Side-chain changes in a minibinder against a MarR-type protein

The target was an HTH marR-type domain-containing protein from Lactobacillales.

Target sequence: MKLTKAQSYARLRDEQFSLFEDYARKHGMNSKSLLVLMWVYHFPSGMTQRQLAERTFSTKQVMQAIIKNYLKKGWVYLEASQLDRRQKIVKLTENGNEQVKELIGPLQRYEAEAMASLSEEQQEQLLAATQAYSQKFKELIENTGDDL

Starting binder sequence: LTWLEYEQYRSLAEMIRDYLNGSDYPDWYGPDAEEYAEEYDPSPEAIKERILKMIKLFAKENNLDEEDVLEFVVDYFR

Computed backbone of the complex, before any changes:
Amino acid sequence: MKLTKAQSYARLRDEQFSLFEDYARKHGMNSKSLLVLMWVYHFPSGMTQRQLAERTFSTKQVMQAIIKNYLKKGWVYLEASQLDRRQKIVKLTENGNEQVKELIGPLQRYEAEAMASLSEEQQEQLLAATQAYSQKFKELIENTGDDL
Amino acid sequence: LTWLEYEQYRSLAEMIRDYLNGSDYPDWYGPDAEEYAEEYDPSPEAIKERILKMIKLFAKENNLDEEDVLEFVVDYFR
């Protein structure tokens, strides 16, 4: 194989993301819709629609459509934030919490089992190397302003 | 910081940012967001007081050190 190590890493990263997309599709949603649920599930105090759009790299229009669908399903509700009542936060309903737990629980278990298939040294090296790579890549992109 | 603590601080900083850039609330949150418009006072003194109250309330509700929260917010807006 003639790929550089950087090209090989990028291909592996893209394959992992494709698996996440496949999991979402198997459950009748796109990856952005699943990411929204993961954020709201892990933040029971809630997040605003704008925050969710930023976390999932979604446009305002896409995020509003996702939240409208979850409101219709009765999985989420909107609440005015006590910090600034003009901002609305998204929270899971009781039914939504149970439904989303069934969706996210297996995914979290698969990720934990995949990580556990590595030695502890490999896990530490994977985390450290990935963090270092991502930090340098971020610096290069932000420092030059290129589309790289 | 743990991942959860970082995201909590970041969430507060983002809500402060949105408070400061408040012209698009109806566009994001619908027209009923304007029912709370009376809480918005655009004077610099009122804005400063509101931000400090937001920090204090957030720290209390999340059992965080008020000074740590303030430091994060200041650093975020640099």

The structures and all effects on binding described here were computed, not measured.

1. E14D + Y25I was made on the starting design, the first template (the best design so far). Binder Glu14 hydrogen-bonded to target Gln51 and paired with Arg55; binder Tyr25 hydrogen-bonded to target Asp84 and Arg86. The pair was predicted to be neutral and was not kept. Those hydrogen bonds disappeared, but the salt bridge and nearby packing survived, perhaps mattering more.

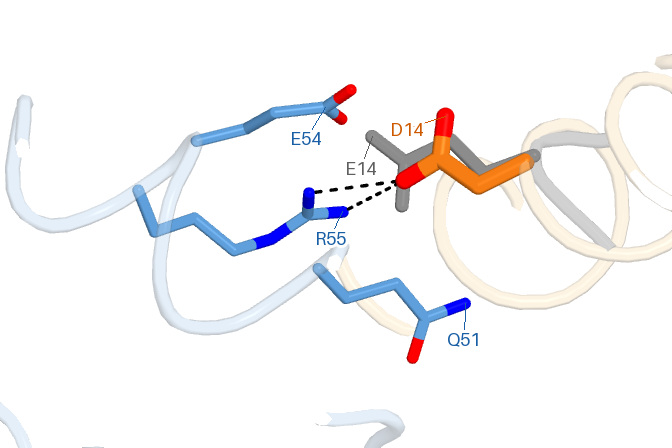
E14D beside target Gln51, Glu54 and Arg55, with the old side chain gray, the new one orange and target residues blue. Only one of the repeated predictions is pictured each time, with dashes for its possible hydrogen bonds; only those that persist from model to model count as bonds in the text.

2. R10M + Y29L replaced binder Arg10, close to the like charge of target Arg55, and binder Tyr29, which rested on target Thr48, Gln87 and Lys88. Computed binding held steady, and the template stayed. Met10 only grazed the target, while Leu29 settled against target Arg86 and Gln87. Any relief of repulsion may have been offset by lost contacts.

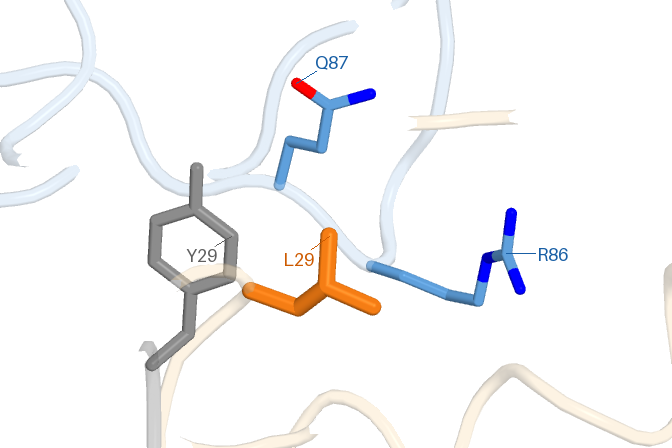
Y29L with target Arg86 and Gln87.

3. W28T + Y29L altered the binder's loop, where Trp28 covered target Gln49, Arg50, Ala53 and Lys60 and Tyr29 lay against target Thr48, Gln87 and Lys88. Predicted affinity increased, and this variant became the template. Thr28 made only light contact, but binder Tyr25 moved onto target Gln49 and Arg50, and binder Asp24 gained a backbone hydrogen bond with target Lys60. The benefit may have come from this rearrangement of the loop.

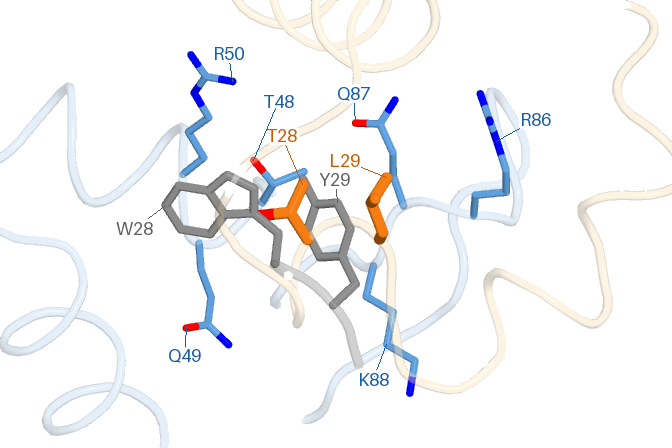
W28T + Y29L among target Thr48, Gln49, Arg50, Arg86, Gln87 and Lys88.

4. M15E + R17Y changed the binder's first helix, where Met15 nestled against target Leu83 and Gln87 and Arg17 formed a salt bridge with target Glu54. Computed binding went down sharply, and the variant was dropped. Glu15 gained a hydrogen bond to target Ser81, but Tyr17 could not maintain the ion pair. That loss, and a charge placed against a leucine, could both have contributed.

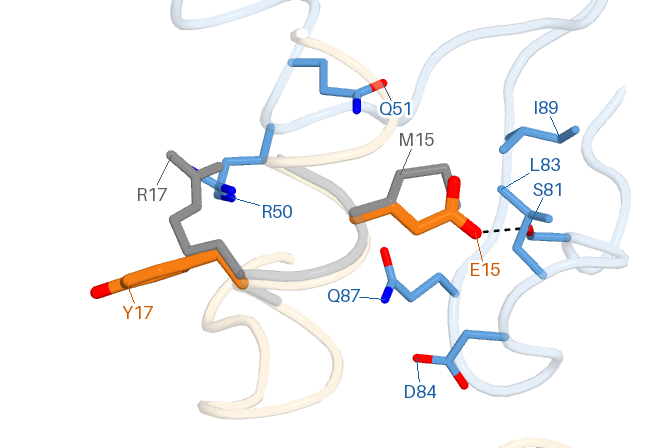
M15E + R17Y near target Arg50, Ser81, Leu83 and Gln87.

5. T28W + K53R restored tryptophan in place of the binder's lightly touching Thr28 and replaced its Lys53, which had no lasting target contact. Predicted affinity was about the same, so the template stood. Trp28 reclaimed its old patch, binder Tyr25 left target Gln49 and Arg50, and Arg53 stayed clear of the interface. Either aromatic ring seemed able to cover this surface.

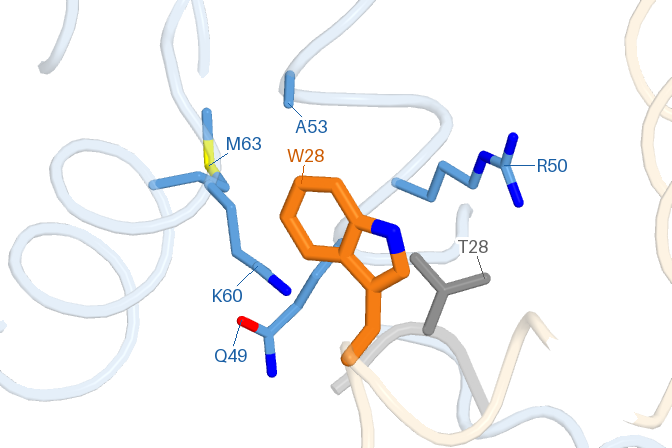
T28W with target Gln49, Arg50, Ala53 and Lys60.

6. D27T + P31H replaced binder Asp27, hydrogen-bonded to target Gln49, and binder Pro31, which had no steady partner. The pair was predicted to be deleterious and was discarded. Thr27 no longer engaged the target, and His31 merely brushed target Lys88. Losing a polar anchor or the stiffness of proline may have loosened the loop.

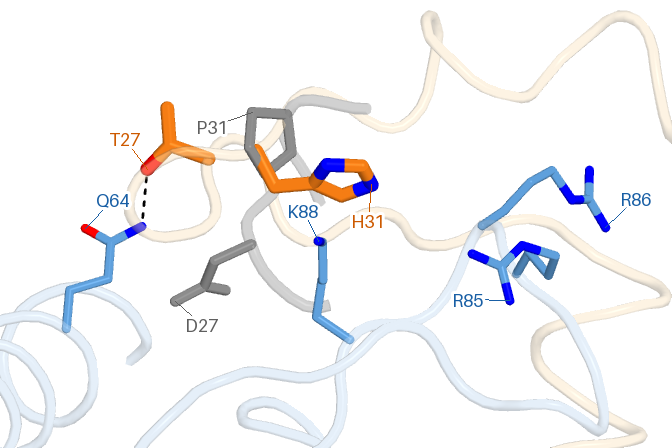
D27T + P31H near target Gln64, Arg85, Arg86 and Lys88.

7. S23G + E39A removed binder Ser23, in faint contact with target Arg50, and binder Glu39, salt-bridged to target Arg85. Computed binding went down, leaving the template in place. Neither new residue held a contact, and binder Tyr25 shifted from target Gln49 and Arg50 to Arg86. The missing ion pair and a more flexible loop were both plausible causes.

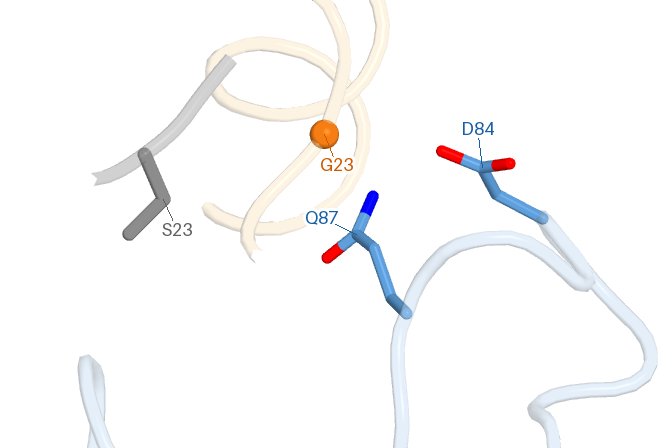
S23G with target Asp84 and Gln87.

8. M15E + L29Y changed binder Met15, lying on target Leu83 and Gln87, and binder Leu29, lying on target Arg86 and Gln87. Predicted affinity decreased, and neither change was kept. Tyr29 made the same contacts as leucine, whereas Glu15 retained only a backbone hydrogen bond to target Gln87. The loss of methionine's packing was the likelier explanation.

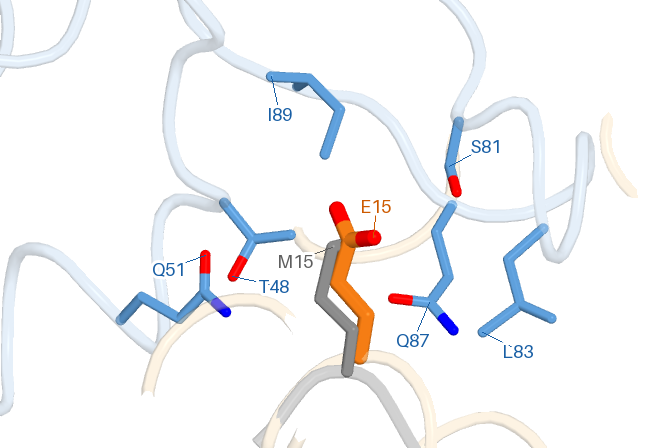
M15E near target Ser81, Leu83 and Gln87.

9. E7L + E14Q neutralized two binder glutamates that paired with target Arg55; Glu7 also leaned on target Trp39 and Phe43, and Glu14 hydrogen-bonded to target Gln51. The variant was predicted to be strongly deleterious and was rejected. It could not be placed reliably on the target, so its contacts were uncertain. Removing both of the arginine's acidic partners may have unseated the helix.

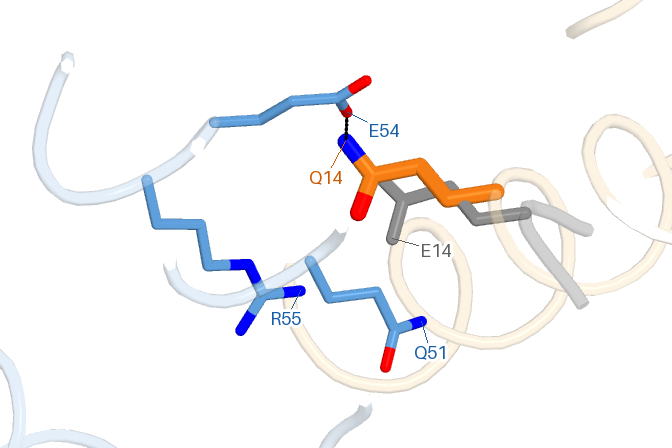
E14Q with target Gln51, Glu54 and Arg55.

10. G22Q + Y36Q replaced binder Gly22, which skimmed target Arg50, and binder Tyr36, which lay against target Arg85. Computed binding went down steeply, and the template was retained. Gln22 formed a backbone hydrogen bond with target Arg86, but Gln36 lost contact, and binder Tyr19 and Asp24 each lost a backbone hydrogen bond. The loop may have needed glycine's conformational freedom, or the arginine an aromatic neighbor.

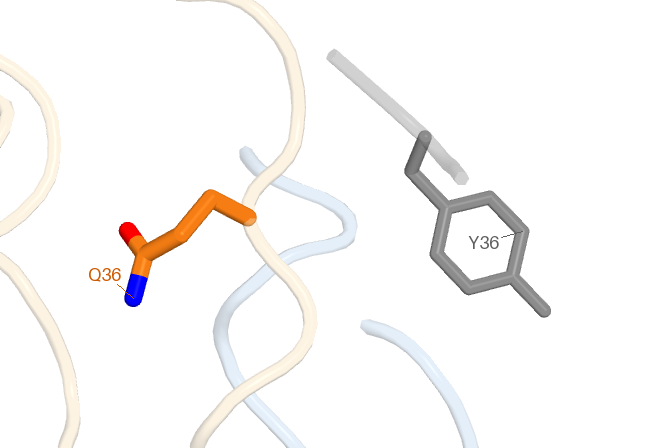
Y36Q, with no target residue near enough to be drawn.

11. Q8L + S11M changed binder Gln8, resting on target Phe43, and binder Ser11, hydrogen-bonded to target Gln51. Computed binding went up, making this the new template. Leu8 stayed on the phenylalanine, while Met11 reached target Phe43, Met47 and Gln51 and kept the backbone hydrogen bond. Burying this largely nonpolar patch probably outweighed the lost serine hydroxyl, although the two changes were not separated.

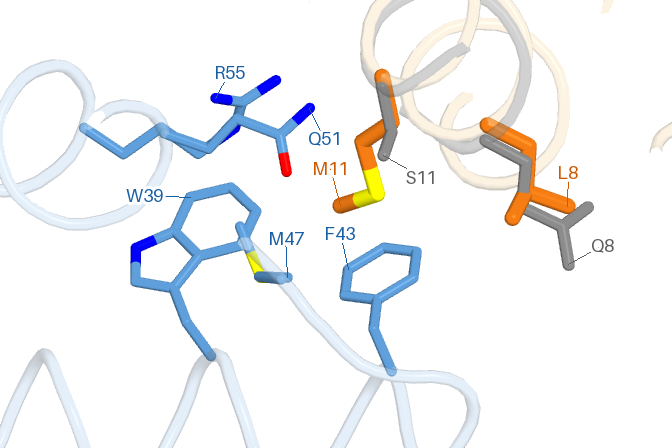
Q8L + S11M near target Trp39, Phe43, Met47 and Gln51.

12. D27E + L29Y enlarged binder Asp27, which touched target Thr48, Gln49 and Lys88, and binder Leu29, now only grazing target Arg86. The predicted effect was neutral, and the variant was set aside. Glu27 hydrogen-bonded to target Gln64, and Tyr29 lay on target Arg86 and Gln87. The loop apparently exchanged one set of contacts for a comparable one.

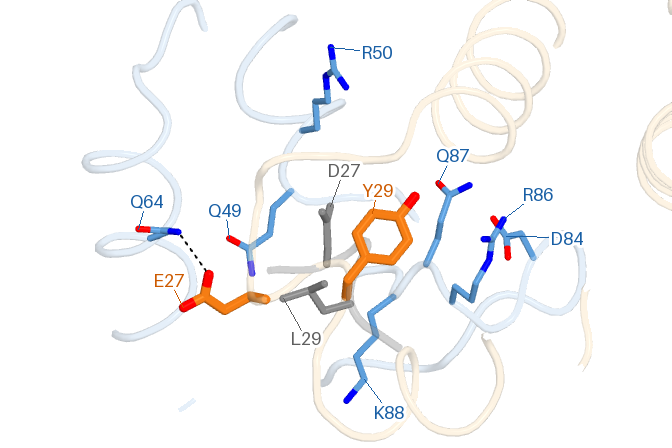
D27E + L29Y with target Gln49, Gln64, Arg86 and Gln87.

13. R10Q + M11A replaced binder Arg10, near target Arg55, and binder Met11, spread over target Phe43, Met47 and Gln51. Predicted affinity decreased markedly, so both changes were abandoned. Gln10 scarcely met the target, and Ala11 kept only the backbone hydrogen bond. Since arginine had been replaced without net harm in variant 2, uncovering the nonpolar patch was the more probable cause.

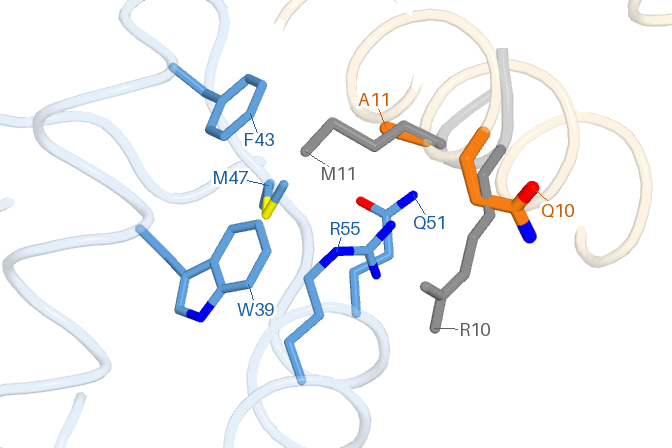
R10Q + M11A beside target Phe43, Met47, Gln51 and Arg55.

14. Y36W + Y40L changed two binder tyrosines that lay against target Arg85 and Arg86, respectively. Computed binding barely moved, and the template was unchanged. Trp36 extended across target Asp84, Arg85 and Arg86, while Leu40 fell out of contact. The larger ring may have compensated for the one removed.

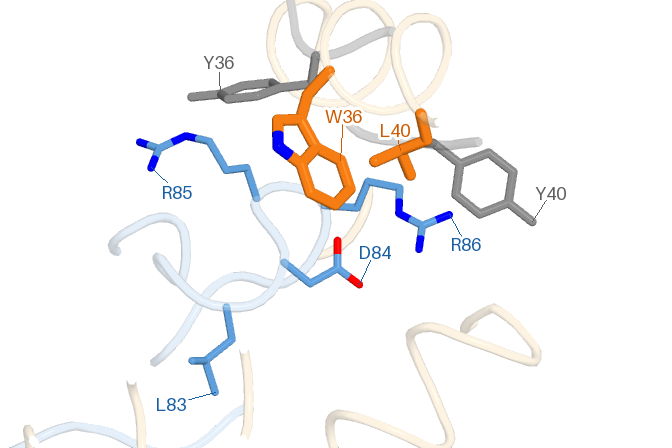
Y36W + Y40L with target Asp84, Arg85 and Arg86.

15. R10Y + R17K replaced binder Arg10, near target Arg55, and binder Arg17, which paired with target Glu54 despite the nearby Arg50. The combination was predicted to be deleterious and was not adopted. Tyr10 made little contact, and Lys17 did not sustain the salt bridge. Positive charge alone seemed insufficient; arginine's longer reach and forked end may have been needed.

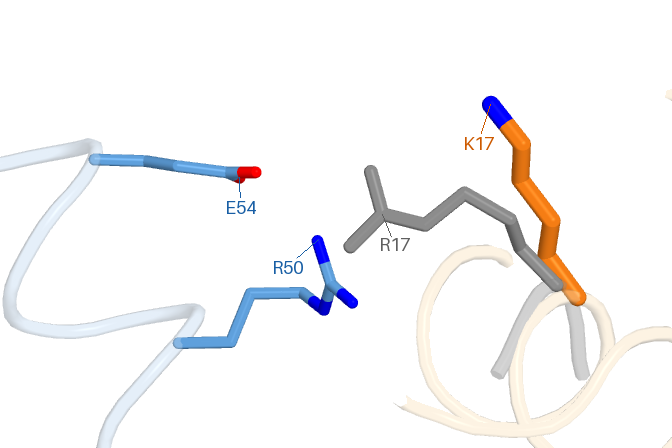
R17K with target Arg50 and Glu54.

16. M15R + L29W changed binder Met15, seated on target Leu83 and Gln87, and binder Leu29, just touching target Arg86. Predicted affinity decreased, and the template remained. Arg15 hydrogen-bonded to target Ser81 and the Gly46 backbone but gave up methionine's packing, while Trp29 covered target Arg86 and Gln87. The new polar bonds apparently did not repay the lost nonpolar contact.

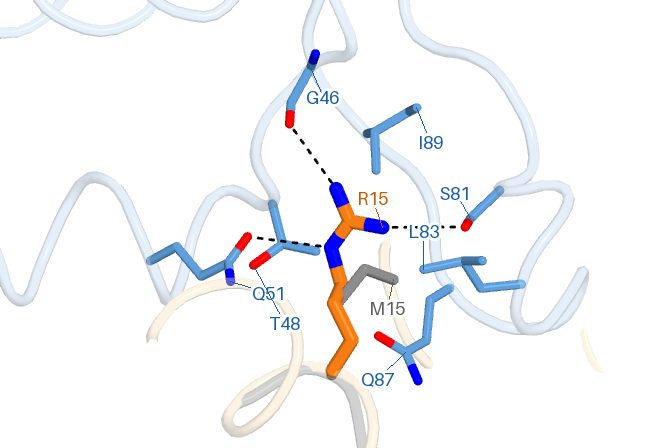
M15R near target Gly46, Ser81, Leu83 and Gln87.

17. E14W + Y25N replaced binder Glu14, partner of target Gln51 and Arg55, and binder Tyr25, which now covered target Gln49, Arg50, Ala53 and Lys60. Computed binding went down drastically, and the variant was discarded. No dependable model of the complex emerged, leaving the cause in doubt. A bulky ring in place of an acid, or an exposed patch beneath the loop, could have been responsible.

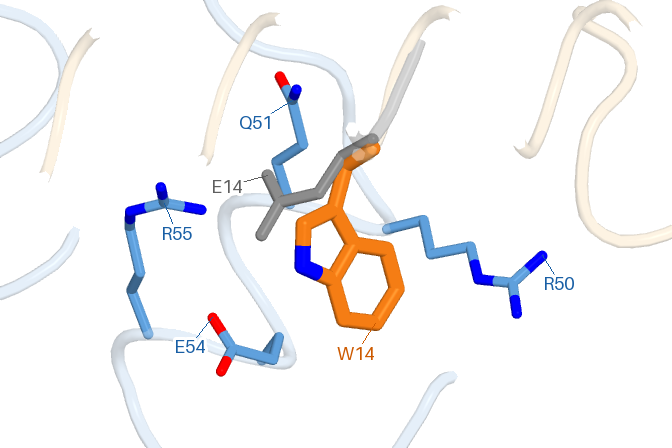
E14W with target Arg50, Gln51, Glu54 and Arg55.

18. M15L + S23Q changed binder Met15, in contact with target Leu83 and Gln87, and binder Ser23, at the edge of target Arg50. The pair was predicted to be highly deleterious and was not carried forward. Leu15 lost methionine's packing, Gln23 found no partner, and binder Asp24 lost its salt bridge to target Lys60. Branched leucine may have lacked the necessary reach, though the disturbed loop could also have mattered.

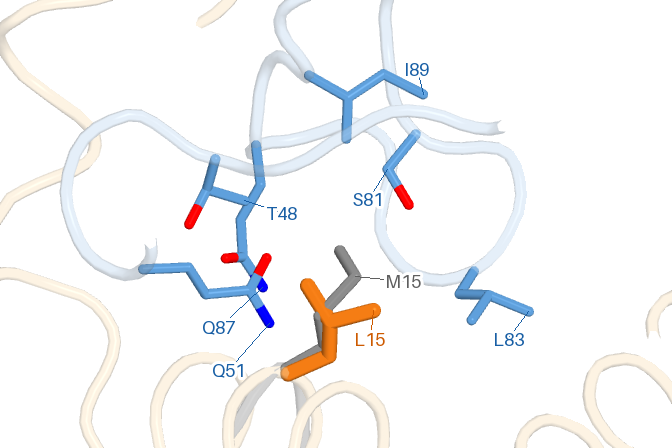
M15L near target Ser81, Leu83 and Gln87.

19. T28Y + M54V replaced binder Thr28, which brushed target Arg86 and Gln87, and binder Met54, which rested on target Leu83. Predicted affinity decreased, and the template was kept. Tyr28 reached target Gln49 and Gln64, and Val54 still touched the leucine, but binder Phe58 lost that contact and binder Met15 left target Gln87. Other contacts formed, so the cause was unclear.

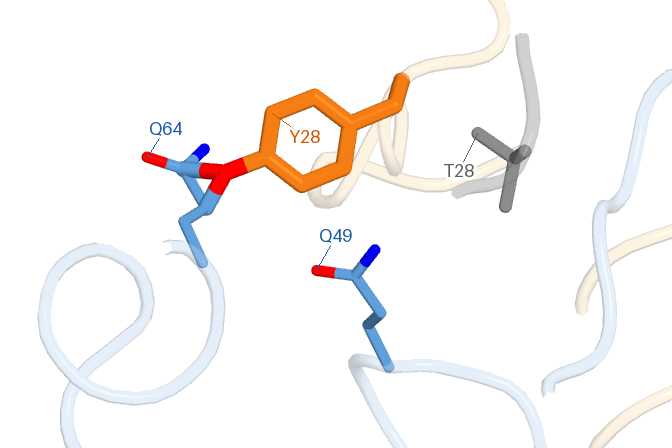
T28Y with target Gln49 and Gln64.

The best design overall was variant 11, which combined Q8L + S11M with the inherited W28T + Y29L. It had higher predicted affinity than the starting design and a confidently modelled interface.

Final binder sequence: LTWLEYELYRMLAEMIRDYLNGSDYPDTLGPDAEEYAEEYDPSPEAIKERILKMIKLFAKENNLDEEDVLEFVVDYFR

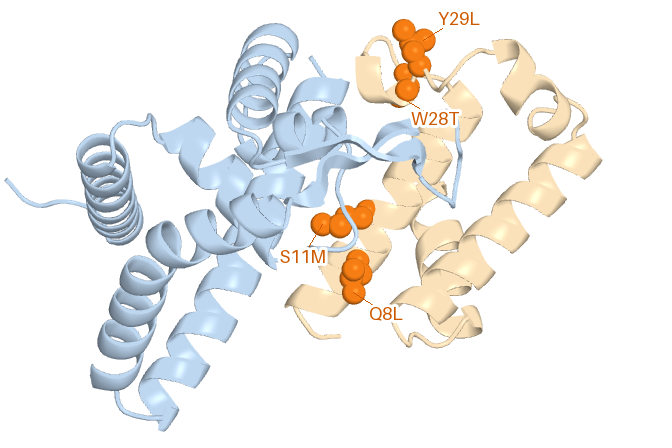
The final complex, with the target pale blue, the binder pale orange and the side chains differing from the start as orange spheres.

Because changes came in pairs, preferences at single positions remained inferences. The predictions favored a first helix that covered target Trp39, Phe43 and Met47 with nonpolar side chains, here binder Trp3, Leu4, Leu8 and Met11. They favored acids at binder positions 7 and 14 facing target Arg55, and arginine at binder position 17 facing target Glu54. Binder Met15, joined by Met54 and Phe58, suited target Leu83; every variant replacing Met15 lowered computed binding.

Elsewhere, the predictions favored an aromatic ring from binder position 25 or 28 over target Gln49 and Arg50, an acid at binder position 27, and an aromatic residue at binder position 36 against target Arg85. Binder position 29 appeared permissive. They argued against shrinking binder Met11, putting charge or branching at binder position 15, removing both acids beside target Arg55, and altering binder Gly22 or Ser23. Added hydrogen bonds were a poor guide to predicted affinity when they came with lost packing or ion pairs.